# Shaping a nanobody around a methionine

A methionine, with its flexible, sulfur-containing side chain, sits in a helix at the heart of this site. The target is a YCII-related domain-containing protein from Harpellales, possibly just one domain of it, and the binder is a nanobody.

Target sequence: MGEKTKKMFIAFIRDYTDSECLSRRMASLKPHLADVKKLMKSKVFHSGSVMLNDEGKLCGSIIYLNADSEQEVREIIEKDMFYKNNVWDKDSIIIQKVAIPRL

Starting nanobody: EVQLVESGGGLVRAGGSLRLSCAASLRTRRIRILAVGWFRQDPGKEREFVAAISWDGSGTSYPDSVKGRFTISKDNARNAVYLQMNNLKPEDTAVYYCAVLALDKESGELDLYWGQGTQVTVSS

The predicted pose of the binder on its target:
Amino acid sequence: MGEKTKKMFIAFIRDYTDSECLSRRMASLKPHLADVKKLMKSKVFHSGSVMLNDEGKLCGSIIYLNADSEQEVREIIEKDMFYKNNVWDKDSIIIQKVAIPRL
Amino acid sequence: EVQLVESGGGLVRAGGSLRLSCAASLRTRRIRILAVGWFRQDPGKEREFVAAISWDGSGTSYPDSVKGRFTISKDNARNAVYLQMNNLKPEDTAVYYCAVLALDKESGELDLYWGQGTQVTVSS
């Protein structure tokens, strides 16, 4: 019933590439995970993964969110400590409405 | 998979120095350490970030509260990470924890491992 008012979005976000980014990610990790946990309880956060490059180094995030609009998704991302502490490259954020096929 | 042992805590007067050590033991060669950090916790409060270093040593990060006073470094030969704490203040009193961000190269799982903690007490 109420779930039909929510839409599904993917956010594809790259990390900054400077040598200090991984240290900033570690610095921001605890508050980031606390925020993700809250979003899981409210069923806004659906799922996510950390992107790896060919060398196995962390290079970004892929996040599926239930939200009413792309603007709501953008606001969620901008409140995240990875955004605020320059882990996530602010110019790299791609938000796309999606549907997950039933298989 | 990763065991961490902190040491070097103790009692020191304000203005003094301490050097904390974190020794990491890997039980398998599948684990790749990505970064190491130090966190601290006052009783009844949440853990606070203090310092981090990427495992290759190329980048460090500190909050403003310790910048210029604390230095994180690593010893590749000993698989150990150090926190040099200078000009200590009473508000630096806390239990200090080492944390390691590590990737299991075969499963793809990314985990954060914590040590048991070491007490630092700074008296005025």

Numbering runs sequentially along each chain, without an antibody numbering scheme. The methionine is the target's M26, touched at the start by the binder's A35 (CDR1) and A52 (CDR2). Every structure and binding change here is computed, with nothing measured in the lab.

Each variant carries substitutions in the working design, the best binder so far.

## Variant 1

Do A to Y at position 52 and L to Q at position 112 improve binding? No, predicted binding declines sharply.

Originally, A52 rests against target S23 and M26, while L112 in CDR3 meets target L29. The variant has no reliable pose. Tyrosine may crowd the helix, or polar glutamine may weaken a hydrophobic contact.

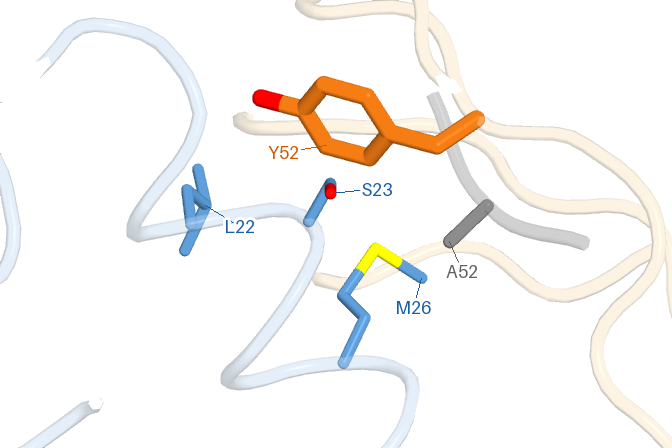
A to Y at position 52 beside target L22, S23 and M26, with the old side chain gray, the new one orange and the target's residues blue. Throughout, dashed lines are the polar contacts of just the one model drawn; a bond that most other predictions lack is treated as absent in the text.

## Variant 2

With R to D at position 32, A to Y at position 52 and T to K at position 60, is the complex more or less stable? Less stable, by prediction.

Beforehand, R32 in CDR1 grazes the target's E55 to K57 loop, and T60 in CDR2 skims target E20 and S23. The variant's placement is uncertain, so the charge changes cannot be separated from tyrosine's bulk.

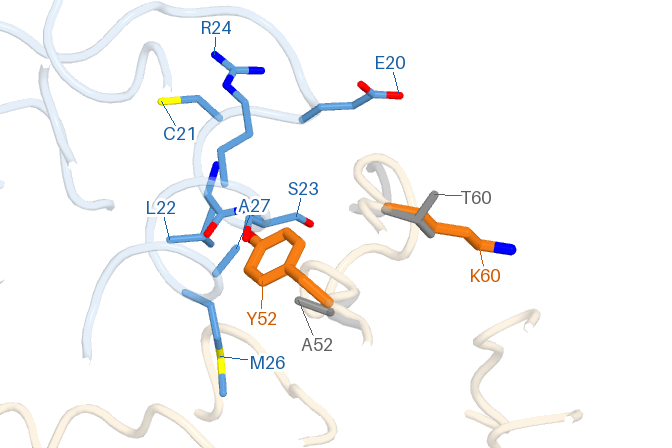
A to Y at position 52 and T to K at position 60, overlaid on the earlier pose near target E20, S23 and M26.

## Variant 3

Do S to G at position 54, G to Y at position 59 and L to G at position 112 raise binding? They don't; expected binding falls steeply.

The binder's S54 and G59 originally lie lightly against target S19 and S23. No dependable pose emerges. A ring may not fit at 59, and glycine at 112 has no side chain to offer target L29.

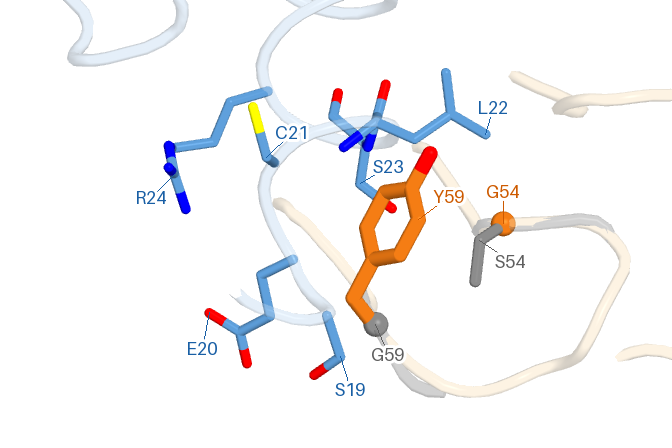
G to Y at position 59 and S to G at position 54, overlaid on the earlier pose along target S19 to R24.

## Variant 4

Does binding improve with L to I at position 34, S to T at position 54 and V to I at position 100? No, modelled binding declines.

In the working design, L34 in CDR1 leans on target L58, and V100 in CDR3 brushes target M26. These substitutions are conservative, yet the pose becomes uncertain. Branching near the backbone at 34 or 54 might fit poorly.

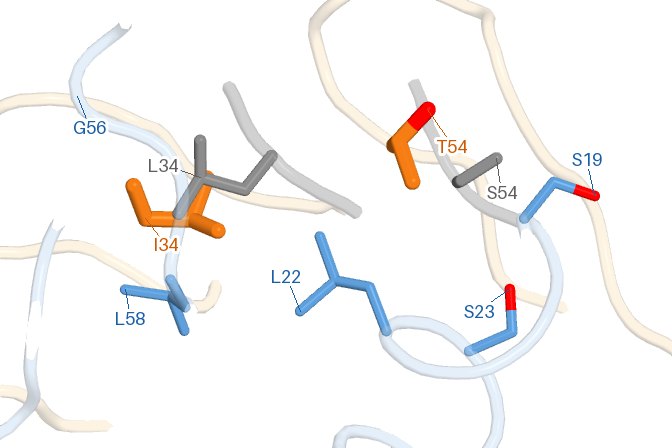
L to I at position 34 and S to T at position 54, with target S19, L22, S23, G56 and L58.

## Variant 5

Would S to R at position 54 and V to F at position 100 make the complex more or less stable? Much less stable, in the prediction.

Both original residues only graze the target helix, and both replacements are larger. Light contact need not mean spare room, although crowding remains a guess without a trustworthy pose.

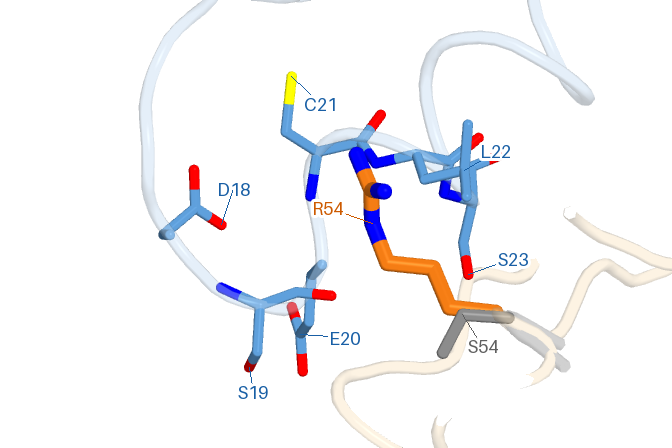
S to R at position 54, overlaid on the earlier pose beside target D18 to S23.

## Variant 6

Do S to Y at position 58 and G to F at position 59 raise binding? They don't; computed binding drops heavily.

The backbone of binder S58 originally hydrogen-bonds to target S19. Adjacent aromatic rings could distort this part of CDR2, but the variant cannot be placed with confidence.

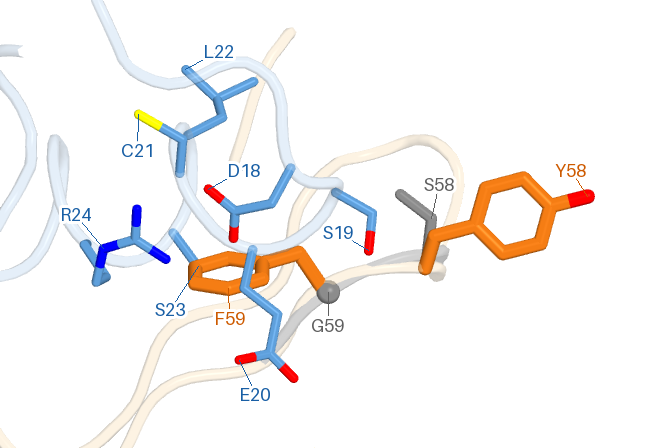
G to F at position 59 and S to Y at position 58, overlaid on the earlier pose along target D18 to R24.

## Variant 7

Is binding better with G to S at position 59, S to T at position 61 and L to T at position 103? No, it is predicted to be far weaker.

Originally, S61 in CDR2 sits against target S23, and L103 in CDR3 just reaches target G56. No clear pose results. Glycine permits backbone shapes that other residues resist, so even serine might strain position 59.

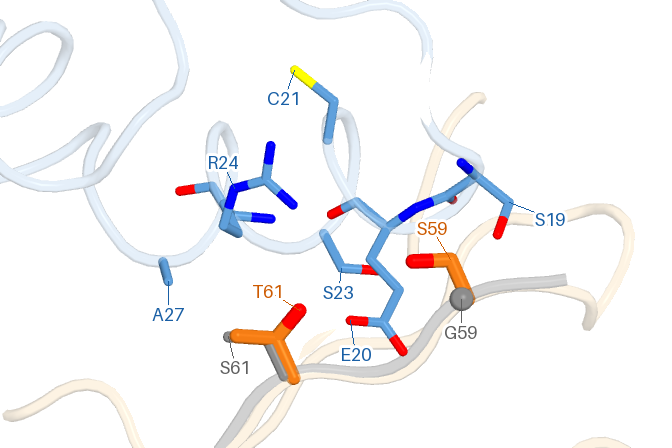
S to T at position 61 and G to S at position 59, overlaid on the earlier pose near target S19, S23 and R24.

## Variant 8

With L to Q at position 34 and E to T at position 109, is the complex more or less stable? Much more stable, as modelled.

Q34 keeps leucine's contact with target L58 and adds hydrogen bonds to the backbone of target G56 and L58. Binder S61 also bonds to the backbone of target R24, while A35 loses target L22. Position 109 in CDR3 makes no consistent contact either way, so the amide at 34 is the likelier cause. Both substitutions enter the working design.

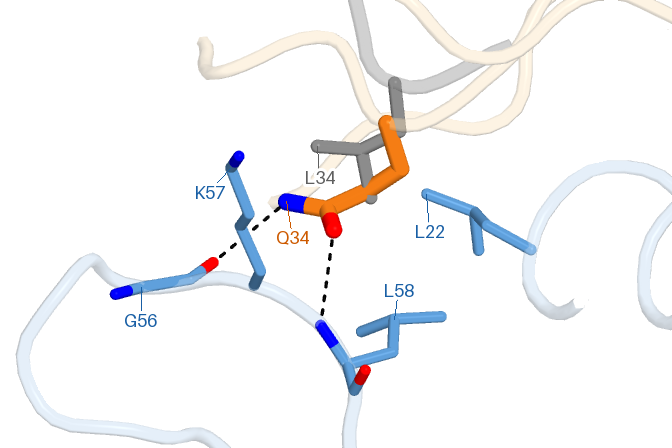
L to Q at position 34, with target L22, G56, K57 and L58.

## Variant 9

Do D to R at position 56, L to I at position 101 and L to E at position 112 raise binding? They don't; they greatly lower predicted binding.

In CDR2, R56 trades aspartate's salt bridge with target K57 for a hydrogen bond to the backbone of target E55. In CDR3, I101 keeps target M26 and adds L29, but E112 only grazes target L29 and L33, where leucine lay against M26 and L29. Binder S58 loses its bonds to target S19. A charge probably suits that hydrophobic surface poorly.

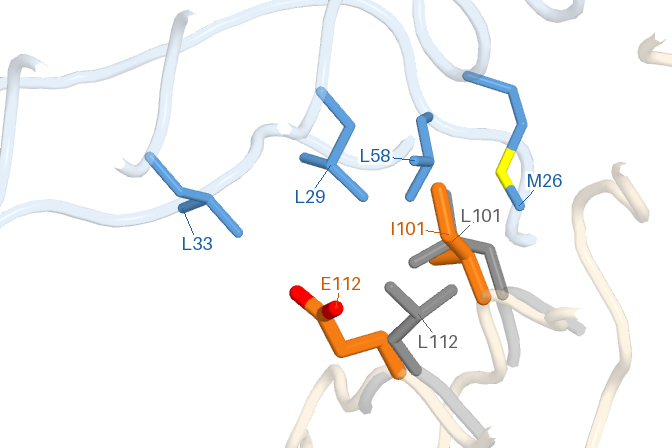
L to I at position 101 and L to E at position 112, with target M26, L29, L33 and L58.

## Variant 10

Do A to Y at position 52, V to G at position 100 and L to I at position 103 improve binding? No, expected binding declines sharply.

Y52 adds target L22, and I103 adds target L58 to leucine's contact with L52. However, G100 and A35 both lose target M26, S54 loses target L22, and S58 loses a bond to target S19. Tyrosine may gain its contact by pushing neighbors away.

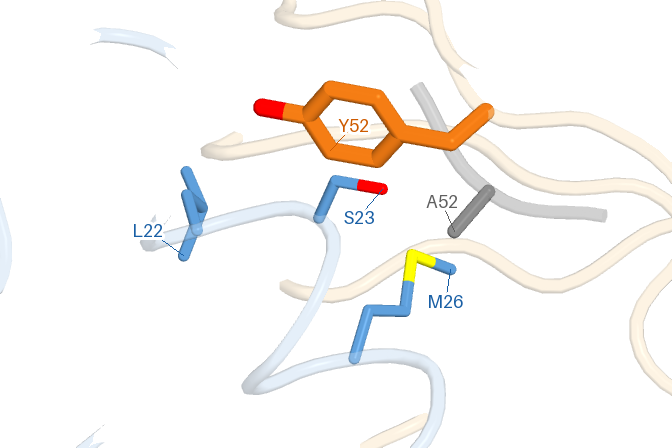
A to Y at position 52, with target L22, S23 and M26.

## Variant 11

Would V to A at position 36, G to S at position 57 and L to V at position 103 make the complex more or less stable? More stable, according to the computation.

In CDR2, S57 touches target S19 and hydrogen-bonds to its backbone, where glycine had no lasting contact. A36 in CDR1 still skims target M26, and V103 retains target L52. Binder Q34, A35 and E46 gain target K57, L22 and K30, respectively. Against this, D56 loses its salt bridge, S54 its L22 contact and S58 a bond to S19. Serine's hydroxyl plausibly helps, and all three substitutions carry forward.

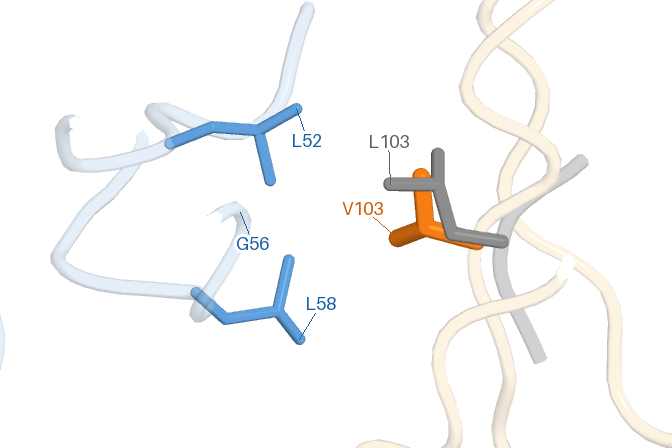
L to V at position 103, with target L52, G56 and L58.

## Variant 12

Do A to Y at position 52, S to L at position 54 and G to H at position 59 raise binding? They don't; modelled binding plunges.

In the working design, S54 hydrogen-bonds to the backbone of target S19 and S23, and G59 bonds to S19 backbone to backbone. Three larger residues probably overfill this close approach, though the pose is unresolved.

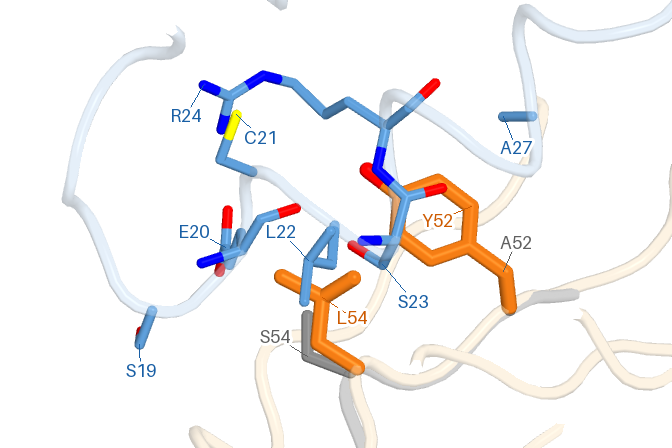
A to Y at position 52 and S to L at position 54, overlaid on the earlier pose near target S19, L22 and S23.

## Variant 13

Does binding improve with S to A at position 54, K to L at position 105 and G to L at position 108? Yes, predicted binding improves.

A54 gives up serine's hydrogen bonds and only brushes target S19, L22 and S23. In CDR3, L105 newly grazes target L52 and G56, while position 108 stays out of regular contact. Binder R32 loses a bond to the backbone of target E55. These contacts do not explain the gain. The working design takes all three substitutions.

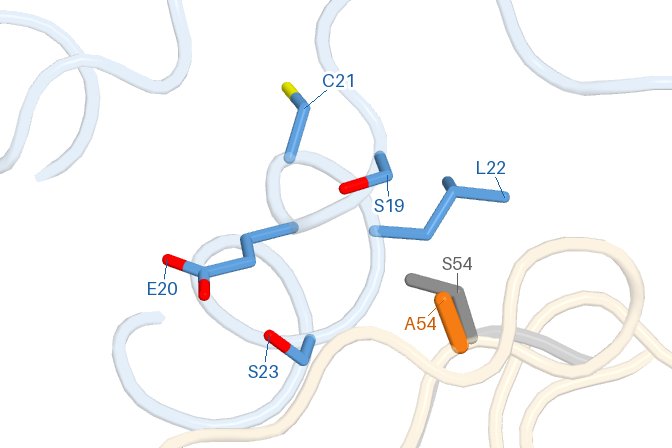
S to A at position 54, beside target S19 to S23.

## Variant 14

With A to I at position 99, V to Y at position 103 and L to Y at position 112, is the complex more or less stable? It is expected to be far less stable.

These CDR3 positions originally touch target M26 (lightly), L52 and L29, respectively. Hydrophobic partners may still lack room for larger side chains, but no convincing pose is available to confirm this.

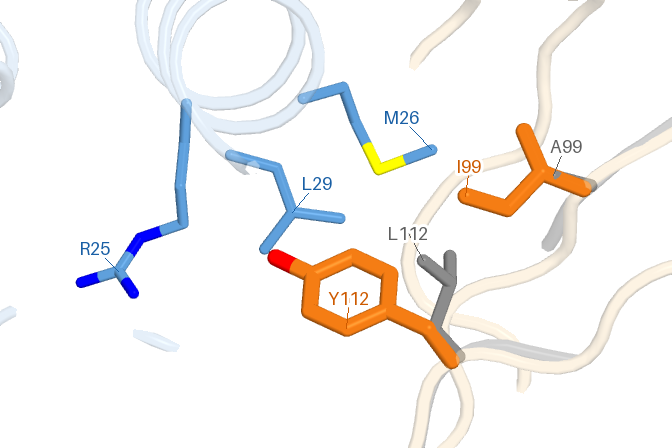
L to Y at position 112 and A to I at position 99, with target R25, M26 and L29.

## Variant 15

Do S to P at position 58 and S to L at position 107 raise binding? They don't; computed binding is essentially flat.

Neither serine now contacts the target consistently. P58 just reaches target S19, and L107 in CDR3 remains clear. Binder L112 gains target M26 as A35 loses target L22. Both substituted positions seem peripheral, and the working design is unchanged.

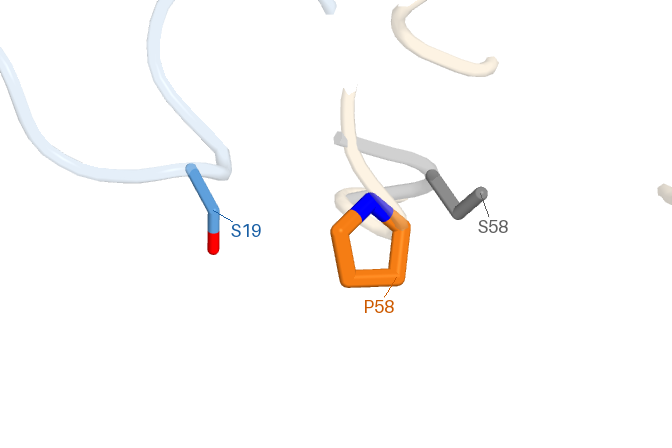
S to P at position 58, beside target S19.

## Variant 16

Is binding better with Q to N at position 34 and A to V at position 52? No, it declines in the prediction.

The shorter N34 keeps both backbone hydrogen bonds but loses contact with target K57. V52 adds target A27 and L101 gains target M26, while A35 loses target L22. Reduced reach at 34 or extra bulk at 52 could be responsible.

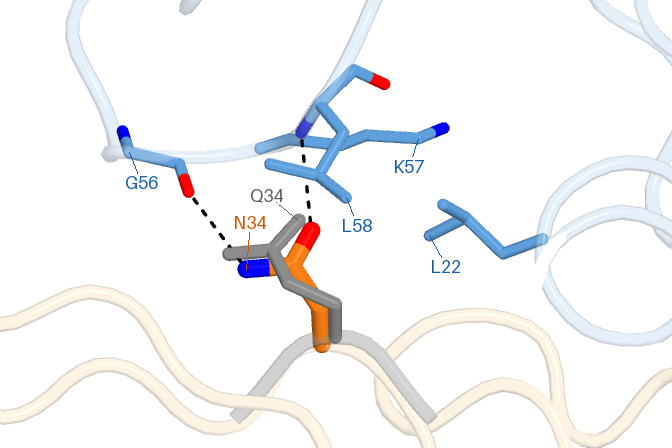
Q to N at position 34, with target L22, G56, K57 and L58.

## Variant 17

Would A to L at position 54, G to D at position 59 and T to K at position 60 make the complex more or less stable? Much less stable, as modelled.

All three original residues skim the target near S23. Leucine adds bulk, and aspartate could be repelled by target E20, but the uncertain pose leaves both explanations open.

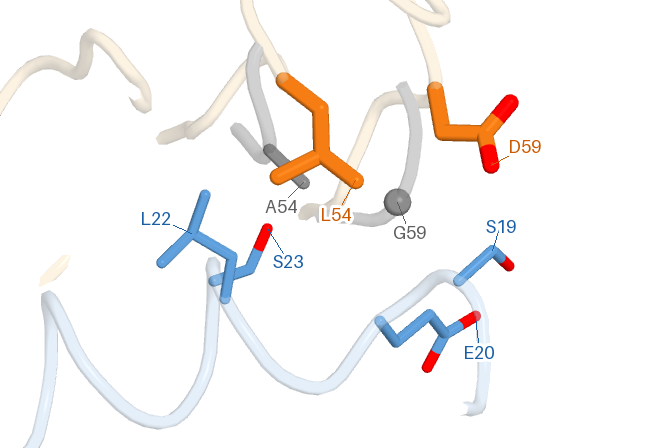
A to L at position 54 and G to D at position 59, with target S19, E20, L22 and S23.

## Variant 18

Do A to Y at position 52 and G to H at position 59 raise binding? They don't; predicted binding falls a long way.

Y52 adds target L22, H59 presses against target S19 and E20 and hydrogen-bonds to E20, and framework F39 gains target M26. Yet binder Q34, A35 and E46 lose target K57, M26 and K30, respectively. Local gains appear to unseat the wider interface.

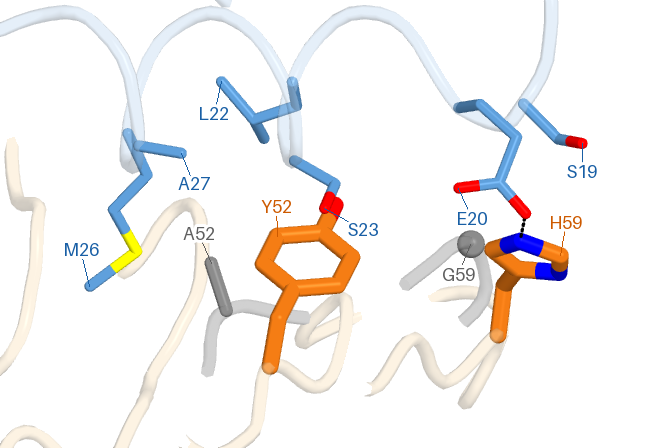
A to Y at position 52 and G to H at position 59, with target S19, E20, L22, S23, M26 and A27.

## What this target wants

The best design overall is variant 13, which includes the substitutions of variants 8 and 11 and is predicted to bind far better than the start.

Final nanobody: EVQLVESGGGLVRAGGSLRLSCAASLRTRRIRIQAAGWFRQDPGKEREFVAAIAWDSSGTSYPDSVKGRFTISKDNARNAVYLQMNNLKPEDTAVYYCAVLAVDLESLTLDLYWGQGTQVTVSS

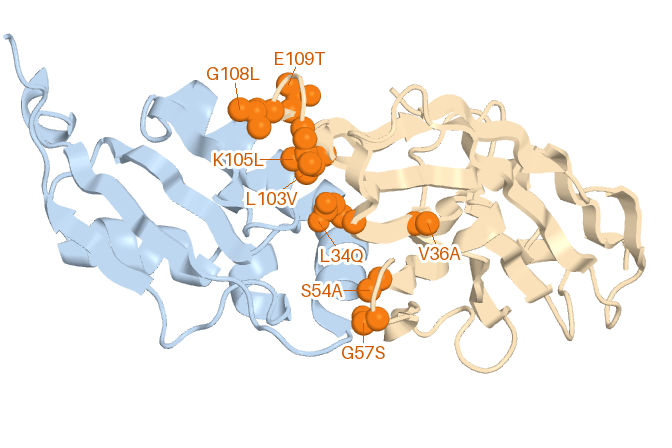
The whole final complex, with the target pale blue, the binder pale orange and side chains that differ from the start as orange spheres.

Substitutions always came in groups, so each position's preference is an inference. The predictions favor glutamine at 34, long enough to touch target K57 while bonding to the backbone of G56 and L58. Along the target helix and the loop before it, they favor small residues: A35 and A52 against M26, alanine at 54, glycine at 59, and serines at 57 and 61 bonding to target S19 and S23.

In CDR3, they favor aliphatic side chains: V103 against target L52, L110 against V50 and L58, and L112 against L29. In the final model, acidic D56 and framework E46 form salt bridges with target K57 and K30. The backbone of framework R47 also bonds to K30, and F49 rests on target A27.

The predictions argue against enlarging positions 52, 54 or 59 and against replacing L112. Above all, they disfavor bulk beside the helix, even when it brings new contacts.